# Editing a minibinder against a Bacillus DUF2507 protein

A phenylalanine, set among charged side chains on a helix, marked the binding site on the target, a DUF2507 domain-containing protein from Bacillus. The site continued from that helix onto neighboring strands.

Target sequence: MQRKRGIFVKTEKTLLLDELTVSAFAVELLRHDLLDEILGKEKDFILYCAGKRIADKYPLYSIEEMVQFFNSAGWGILQLEKEKNDELQFSLTGSLITFRLQQKATFQLEAGFLAAQIQRQKKLIAECHEQTNNRREKVTFTVRWDIKDSVENNL

Starting minibinder, 63 residues: GMSRAEQLAQLARDVPRLGPDSGDRRFFEAMLRFAERHPNDDAPLREAIRAYRFYARRFERRR

Backbone model:
Amino acid sequence: MQRKRGIFVKTEKTLLLDELTVSAFAVELLRHDLLDEILGKEKDFILYCAGKRIADKYPLYSIEEMVQFFNSAGWGILQLEKEKNDELQFSLTGSLITFRLQQKATFQLEAGFLAAQIQRQKKLIAECHEQTNNRREKVTFTVRWDIKDSVENNL
Amino acid sequence: GMSRAEQLAQLARDVPRLGPDSGDRRFFEAMLRFAERHPNDDAPLREAIRAYRFYARRFERRR
């Protein structure tokens, strides 16, 4: 089965989805209310792991593809803020993000997705730290990967 | 290496050192609860231990 390289690789099925819209309420009913009910107190960890699985289903090979995926998936406006030797820092903003922050929503699904995408691109083990800031109306994601020597020293 | 029980005990000792209302504590408490409910599946525990070690280095200097 051929994997798409981001959502800009259009198939007939994908084009049909681009033409359909739903309200933000419809999405949040499933993503927030339903998931709270079925995942309970394990929600944050399960969503982090699920985000990595979604990244495997939709592998992306650049930060630009990740930004475009976030826009098309309705996950918000993703922006790379800082790049260091072993770290990338992203911000996530948008009106839906502001609303979700007010509802104390988790962004661990996005964090797991970013970790897996950066791990694929760097070919090094990566994890993502999620930090919400309601006052600044943004989420900060810090993706770090292990340089071979650093991983061995910490294990 | 460390046994599953030893790994879980280490996490259980360290996670309460995070701030009581922090998102990090909520995440790791969810992780520990998930690992407890899946005692025969080591894959979720391996992922949890890796995430903890990344976060623990940052958390060890928390005030």
């Amino acid at each position: 089965m051929q994997r798409k390289r981001g959502i800009f690789v259009k198939t007939e099925k994908t084009l049909l989805l681009d033409e359909l819209t739903v309200s933000a309420f419809a999405v949040e009913l499933l993503r927030h209310d339903l998931l709270d009910e079925i995942l309970g107190k394990e929600k944050d960890f399960i969503l982090y792991c699920a985000g990595k699985r979604i990244a495997d289903k939709y592998p992306l090979y650049s930060i630009e593809e990740m930004v475009q995926f976030f826009n098309s998936a309705g996950w918000g406006i993703l922006q790379l803020e800082k790049e260091k030797n072993d770290e990338l820092q992203f911000s996530l903003t948008g009106s839906l993000i502001t609303f979700r922050l007010q509802q104390k929503a988790t962004f661990q699904l996005e964090a797991g997705f970013l970790a897996a995408q950066i791990q694929r691109q760097k070919k090094l083990i990566a994890e993502c730290h999620e930090q919400t800031n309601n006052r600044r109306e943004k989420v900060t994601f810090t993706v770090r990967w292990d340089i071979k020597d650093s991983v061995e020293n910490n294990l | 290496g460390m046994s599953r029980a030893e790994q879980l005990a280490q996490l259980a000792r360290d996670v309460p050192r995070l701030g009581p209302d922090s998102g990090d504590r909520r995440f790791f408490e969810a992780m520990l609860r998930f690992a407890e409910r899946h005692p025969n599946d080591d894959a979720p525990l391996r992922e949890a231990i890796r995430a903890y070690r990344f976060y623990a280095r940052r958390f060890e200097r928390r005030r």

At the start, binder helix 2 lay against that phenylalanine, the target's Phe45, and its acidic neighbors Glu42 and Asp44. Binder helix 3 reached the target's strand residues Glu127, His129 and Arg144. All structures and binding effects described here were inferred by computation, not measured. Each round applied one or more edits to the parent, meaning the best binder so far.

1. The edits p.Pro44Ala and p.Ala51Leu were computed to be favorable and were carried forward. On helix 3, binder Ala51 had only grazed target Glu127, whereas leucine packed against both Glu127 and Tyr48. Binder position 44 still just brushed target Phe45. The longer leucine plausibly filled a gap, though neither edit was tested alone.

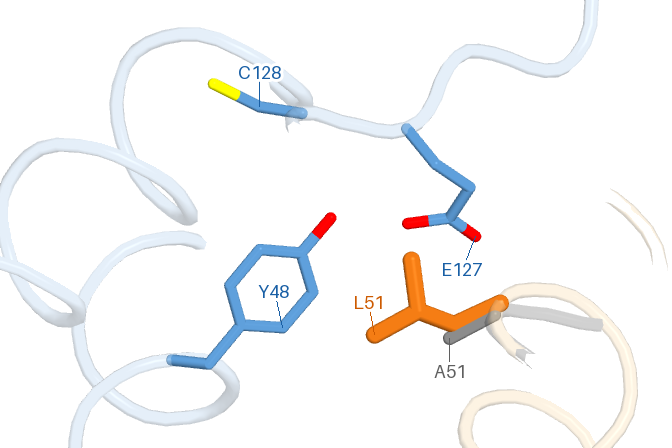
The p.Ala51Leu edit, with the old side chain in gray, the new one in orange, and target Tyr48, Glu127 and Cys128 in blue. Each close-up shows one of several predicted models, with close polar atoms joined by dashes; only those that persist from model to model count as bonds in the text.

2. With p.Phe34Leu and p.Glu47Arg, the design was far inferior by the score, and the parent stood. Binder Phe34 had rested on target Glu42, Phe45 and Ile46, while binder Glu47 had formed a salt bridge with target Lys52. The variant could not be placed reliably, so lost aromatic packing and repulsion between positive charges remained conjectures.

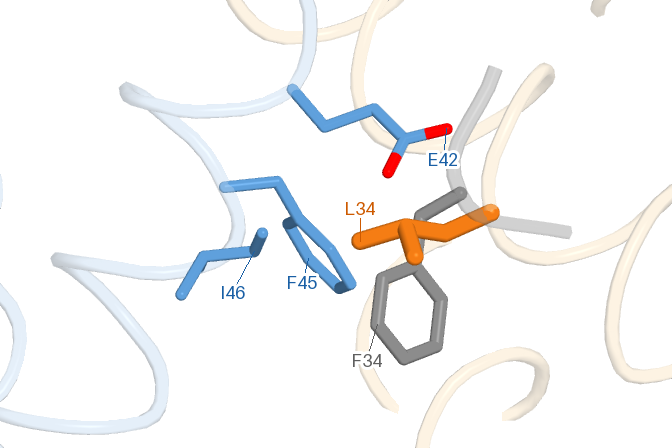
The p.Phe34Leu edit beside target Glu42, Phe45 and Ile46.

3. Combining p.Arg26Leu with p.Phe34Lys made binding much less likely, by the model, and both were dropped. No dependable pose emerged. Leucine could not reproduce binder Arg26's salt bridge to target Asp44, and a charged lysine was presumably a poor partner for the target's hydrophobic Phe45 and Ile46.

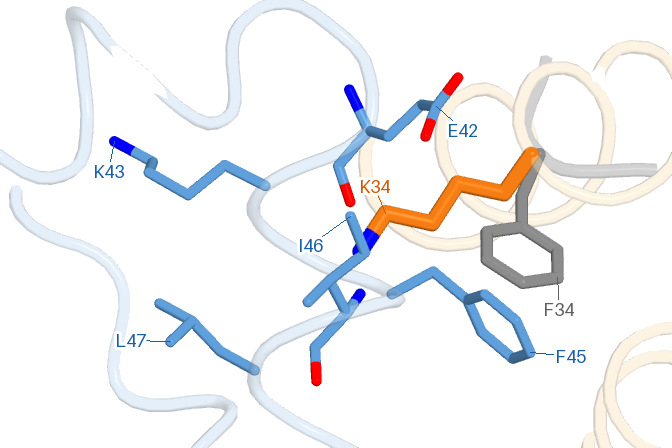
The p.Phe34Lys variant laid onto the parent's pose, near target Glu42, Phe45 and Ile46.

4. The design carrying p.Ala30Ser and p.Arg58Ile was expected to be a stronger binder and became the parent. Binder Ala30 had simply leaned on target Glu42; serine, small but polar, added hydrogen bonds to the target backbone at Glu42, Asp44 and Phae45. Binder position 58 traded contact with target His129 for packing on Arg144 and Asp146, and its backbone hydrogen-bonded to Arg144. Either edit could have contributed.

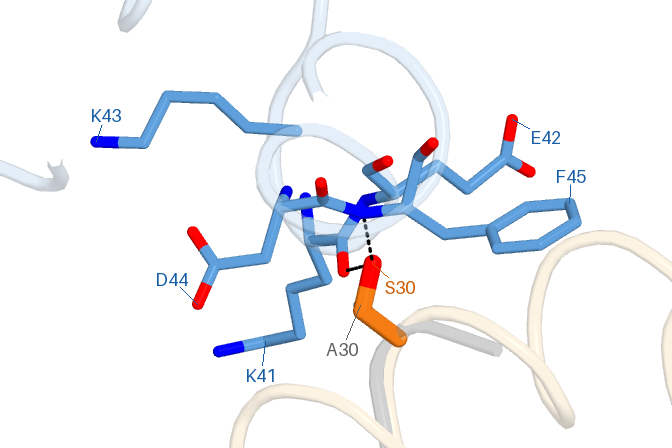
The p.Ala30Ser edit against the target stretch from Lys41 to Phe45.

5. After p.Phe59Asp and p.Arg61Tyr, the modelled interaction got much weaker, so the parent was kept. Binder Phe59 had covered target Glu127, Cys128, His129, Thr142 and Arg144, but aspartate held no lasting contact, and the pose moved. Binder Tyr61 replaced a like-charge approach to target Arg144 with packing, which apparently could not compensate.

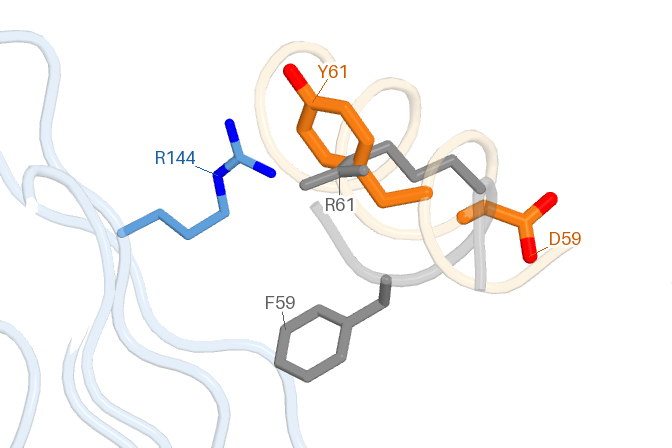
The p.Phe59Asp and p.Arg61Tyr edits near target Arg144, with the parent laid onto the new pose.

6. The pair p.Phe34Val and p.Arg50Asn was computed to be unfavorable and was discarded. Valine reached the same target residues as phenylalanine, though with less surface to offer. Neutral, shorter asparagine lost binder Arg50's salt bridge to target Glu127. This round could not separate the two possible costs.

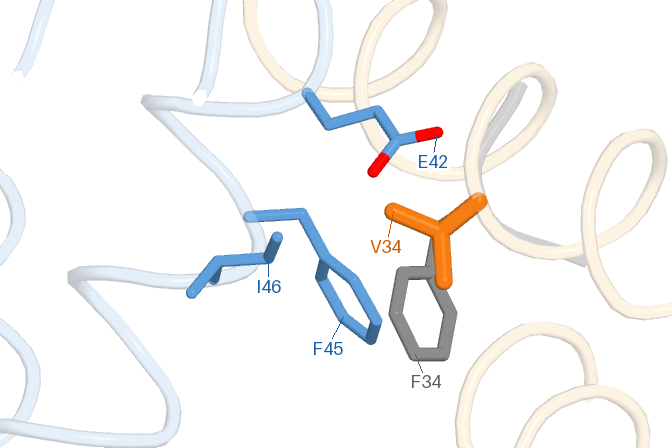
The p.Phe34Val edit facing target Glu42, Phe45 and Ile46.

7. Introducing p.Glu47Asp and p.Phe59His gave a design inferior by the score, leaving the parent in place. Binder position 47 stayed acidic and close to the target's likewise acidic Glu127. The more polar histidine kept none of binder Phe59's packing on the strands, and the pose shifted, suggesting that a ring alone was not enough there.

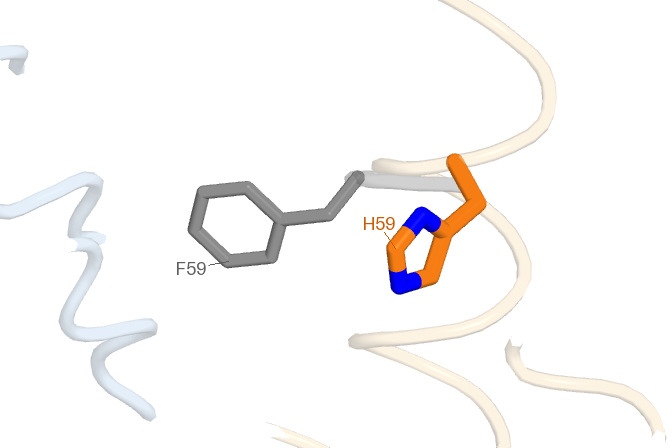
The p.Phe59His edit, with the parent laid onto the new pose and no target residue near enough to draw.

8. Together, p.Asp21Ile, p.Phe27Leu and p.Tyr52Ala made the design more likely to bind, by the model, and all were retained. Binder Leu27 kept the phenylalanine's contacts with target Asp44, Phe45 and Gln108 but let go of Tyr48. Binder positions 21 and 52 had no stable target contact before or after. The binder resettled, its Arg26 now packing against target Asp44 and hydrogen-bonding to the backbone of target Lys104. The gain may have come from this new seating.

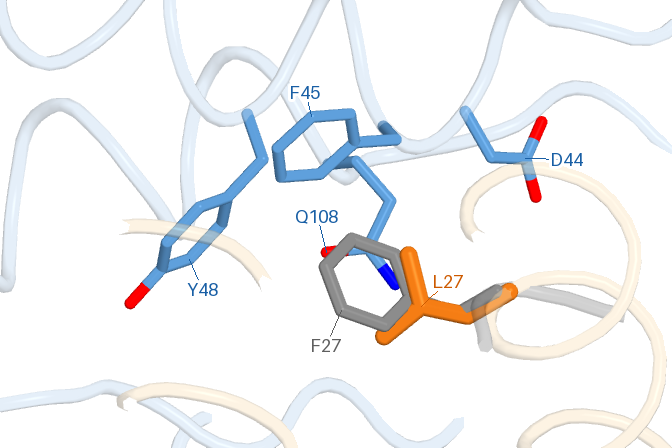
The p.Phe27Leu edit among target Asp44, Phe45, Tyr48 and Gln108.

9. The modelled interaction got stronger with p.Arg33Ala and p.Phe59Tyr, which joined the parent. Binder Arg33 had lain against target Lys41 and Glu42; alanine touched only Lys41, perhaps sparing it a positive neighbor. Binder position 59, already disengaged in the parent's new pose, stayed so as tyrosine. Elsewhere, binder Arg61 gained a salt bridge to target Glu87.

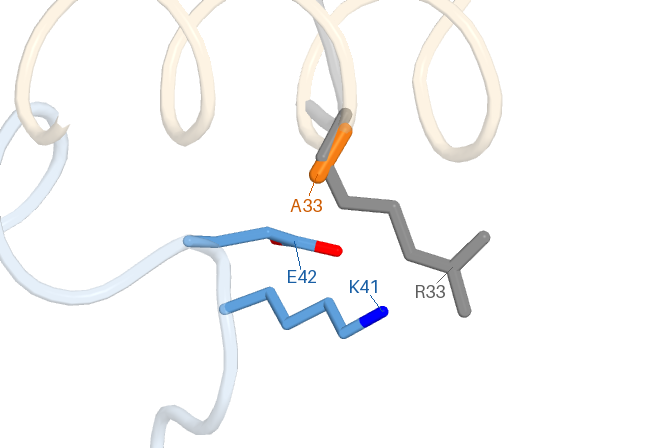
The p.Arg33Ala edit next to target Lys41 and Glu42.

10. On its own, p.Ala48Gly was superior by the score and was adopted. Binder Ala48 had packed against target Phe45, which glycine scarcely reached, and the salt bridge to target Glu87 disappeared. The contacts did not explain the improvement.

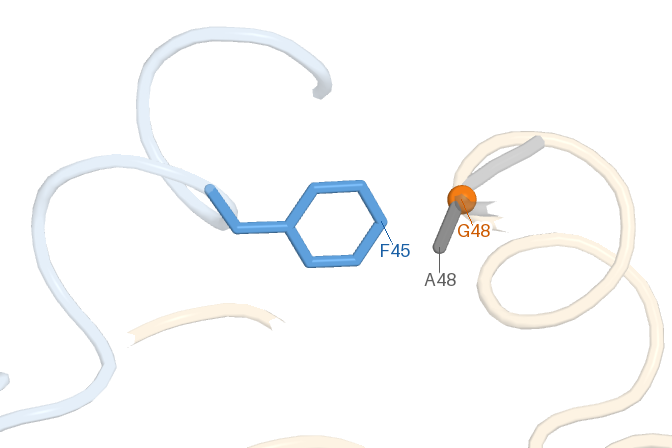
The p.Ala48Gly edit beside target Phe45.

11. The single edit p.Phe34Val was computed to be strongly unfavorable and was not kept. In this parent, binder Phe34 covered target Phe45 and Ile46; valine met Glu42 and Phe45 but missed Ile46. Binder Arg26 also lost its hydrogen bond to target Lys104. The short, branched side chain probably could not span the hydrophobic patch as the ring had.

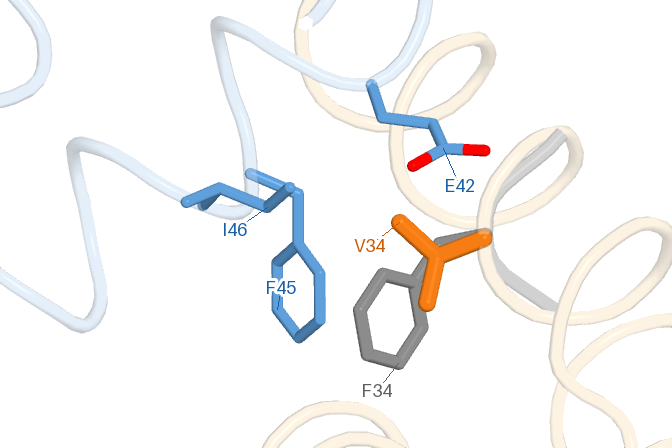
The p.Phe34Val edit with target Glu42, Phe45 and Ile46.

12. A design with p.Phe34Tyr and p.Leu51Ile was expected to be a much weaker binder, and the parent remained. Tyrosine kept target Phe45 and Ile46 and added Glu42, while isoleucine, like leucine, met target Tyr48 and Glu127. Contacts with target Lys104 and Ile125 were lost elsewhere, but those at the edited positions did not reveal which edit was costly.

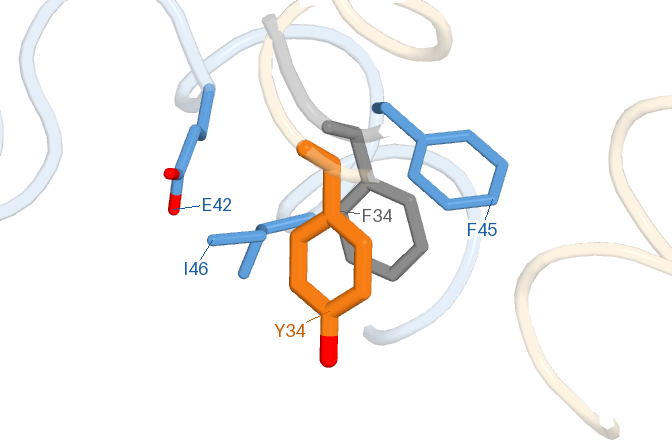
The p.Phe34Tyr edit against target Glu42, Phe45 and Ile46.

13. The edits p.Asp24Trp and p.Arg26Ala left the design far less likely to bind, by the model, and were set aside. Tryptophan preserved the aspartate's hydrogen bond to target His129 and added packing. Alanine, however, gave up both the salt bridge to target Asp44 and the hydrogen bond to the target's Lys104 backbone, making the loss of binder Arg26 the likelier cause.

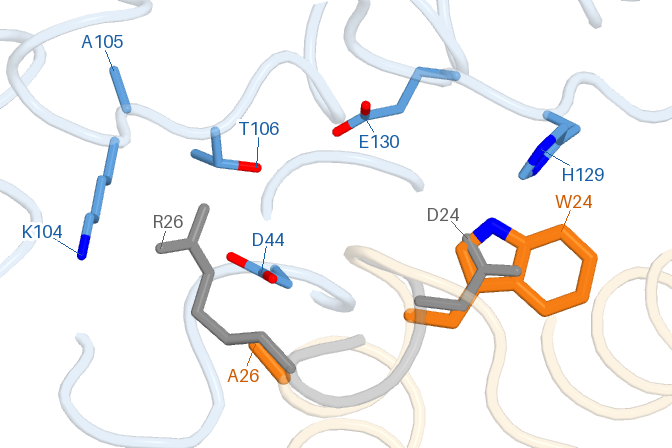
The p.Arg26Ala and p.Asp24Trp edits, with target residues including Asp44, Lys104 and His129.

14. With p.Asp14Glu and p.Phe34Tyr, the design was about level by the score, so the parent was unchanged. Binder position 14, on helix 1, made no persistent target contact in either form. Tyrosine again retained target Phe45 and Ile46 and added Glu42. An aromatic replacement thus seemed tolerated, pointing to p.Leu51Ile as the probable liability in round 12.

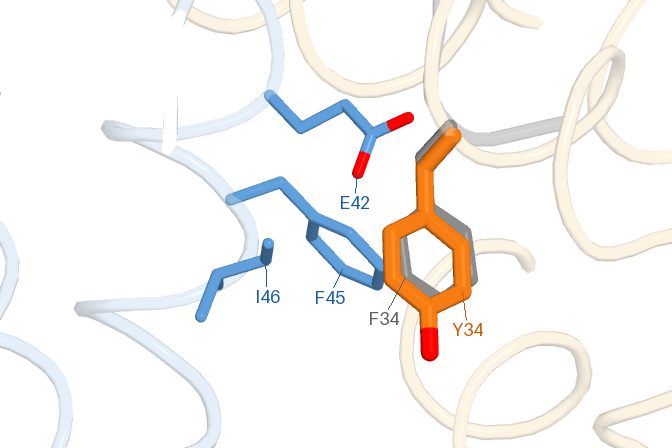
The p.Phe34Tyr edit alongside target Glu42, Phe45 and Ile46.

15. Pairing p.Arg50Lys with p.Leu51Phe made the modelled interaction far weaker, and neither was retained. Binder Arg50 had stretched across target Ile125 and Glu127; lysine, despite its equal charge, only skimmed Glu127. Binder Phe51 touched target Tyr48 and Glu127 as leucine had. Arginine's reach may have mattered, or the rigid ring may have fitted poorly.

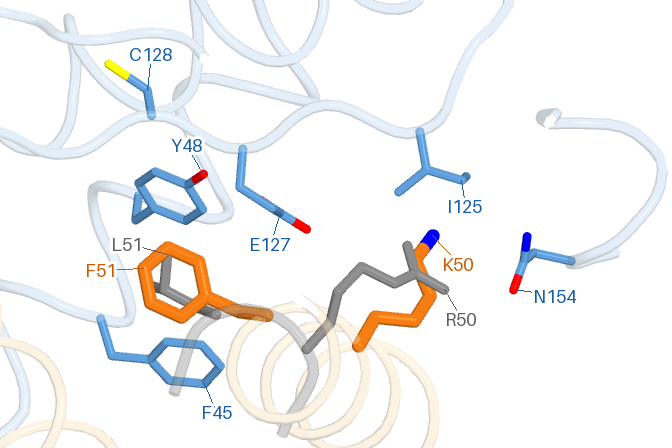
The p.Leu51Phe and p.Arg50Lys edits, with target residues including Tyr48, Ile125 and Glu127.

16. The combination of p.Met31Ser and p.Arg50Glu was computed to be highly unfavorable and was dropped. Serine still touched target Phe45, though with less nonpolar surface than methionine. Glutamate lost the arginine's hold on target Ile125 and Glu127, plausibly repelled by the latter. The pose changed, and binder Arg26 and Leu27 stopped packing against target Asp44.

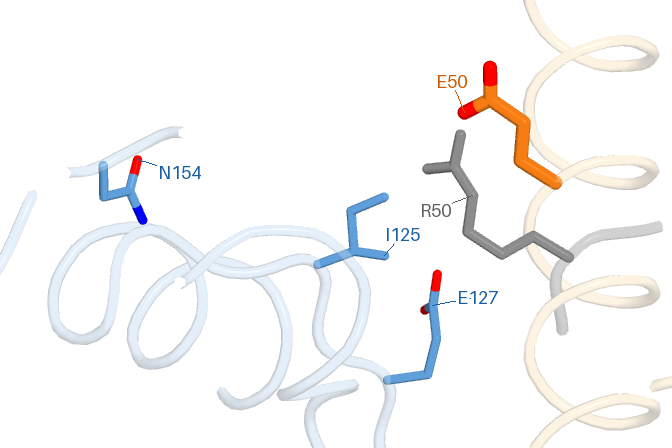
The p.Arg50Glu edit near target Ile125, Glu127 and Asn154.

17. The variant bearing p.Phe54His and p.Tyr55Phe was expected to be a weaker binder, and the parent stayed. Binder Phe54 had spanned target Glu127, Cys128, His129 and Arg144, whereas histidine kept only Glu127 and Arg144. Binder position 55 still met target His129 without its hydroxyl. Reduced coverage of the strands was a reasonable, though untested, explanation.

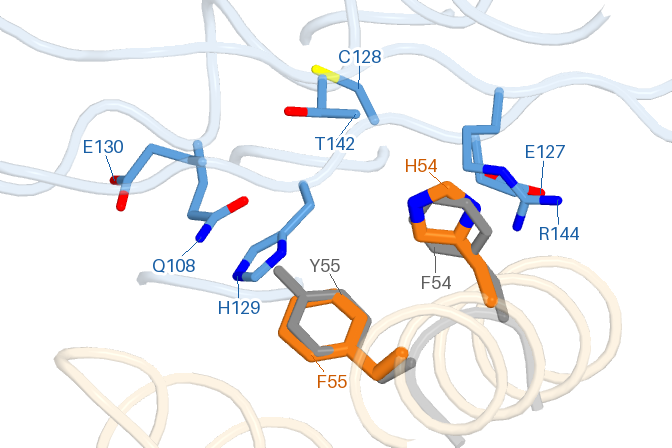
The p.Phe54His and p.Tyr55Phe edits, with target residues including Glu127, Cys128, His129 and Arg144.

The best design overall came from round 10 and was far superior to the start by the score, with a confidently predicted interface. It carried p.Asp21Ile, p.Phe27Leu, p.Ala30Ser, p.Arg33Ala, p.Pro44Ala, p.Ala48Gly, p.Ala51Leu, p.Tyr52Ala, p.Arg58Ile and p.Phe59Tyr.

Final sequence: GMSRAEQLAQLARDVPRLGPISGDRRLFESMLAFAERHPNDDAALREGIRLARFYARIYERRR

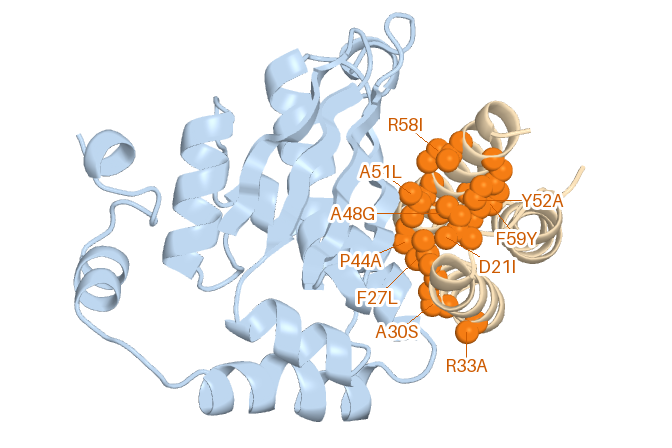
The whole final complex, with the target in pale blue, the binder in pale orange, and side chains that differ from the start as orange spheres.

On binder helix 2, the predictions favored a hydrophobic cover for target Phe45: Leu27, Met31 and an aromatic ring at position 34 that also reached target Ile46. Around it, they favored specific polar partners, with binder Arg26 pairing with target Asp44 and a small hydrogen-bonding side chain, binder Ser30, meeting the target backbone. On binder helix 3, they favored Arg50 across target Ile125 and Glu127, Leu51 against target Tyr48, Phe54 over the strands, and glycine at position 48. Binder Phe59 appeared valuable only in a pose that brought it onto the target.

The clearest thing to avoid, by the model, was shrinking binder position 34 to valine, and every other nonaromatic replacement tried there also fared poorly. With less certainty, because the edits came in pairs, the predictions disfavored removing the binder's Arg26, shortening or reversing the charge of its Arg50, exchanging its Leu51 for isoleucine or phenylalanine, and putting histidine in place of its Phe54.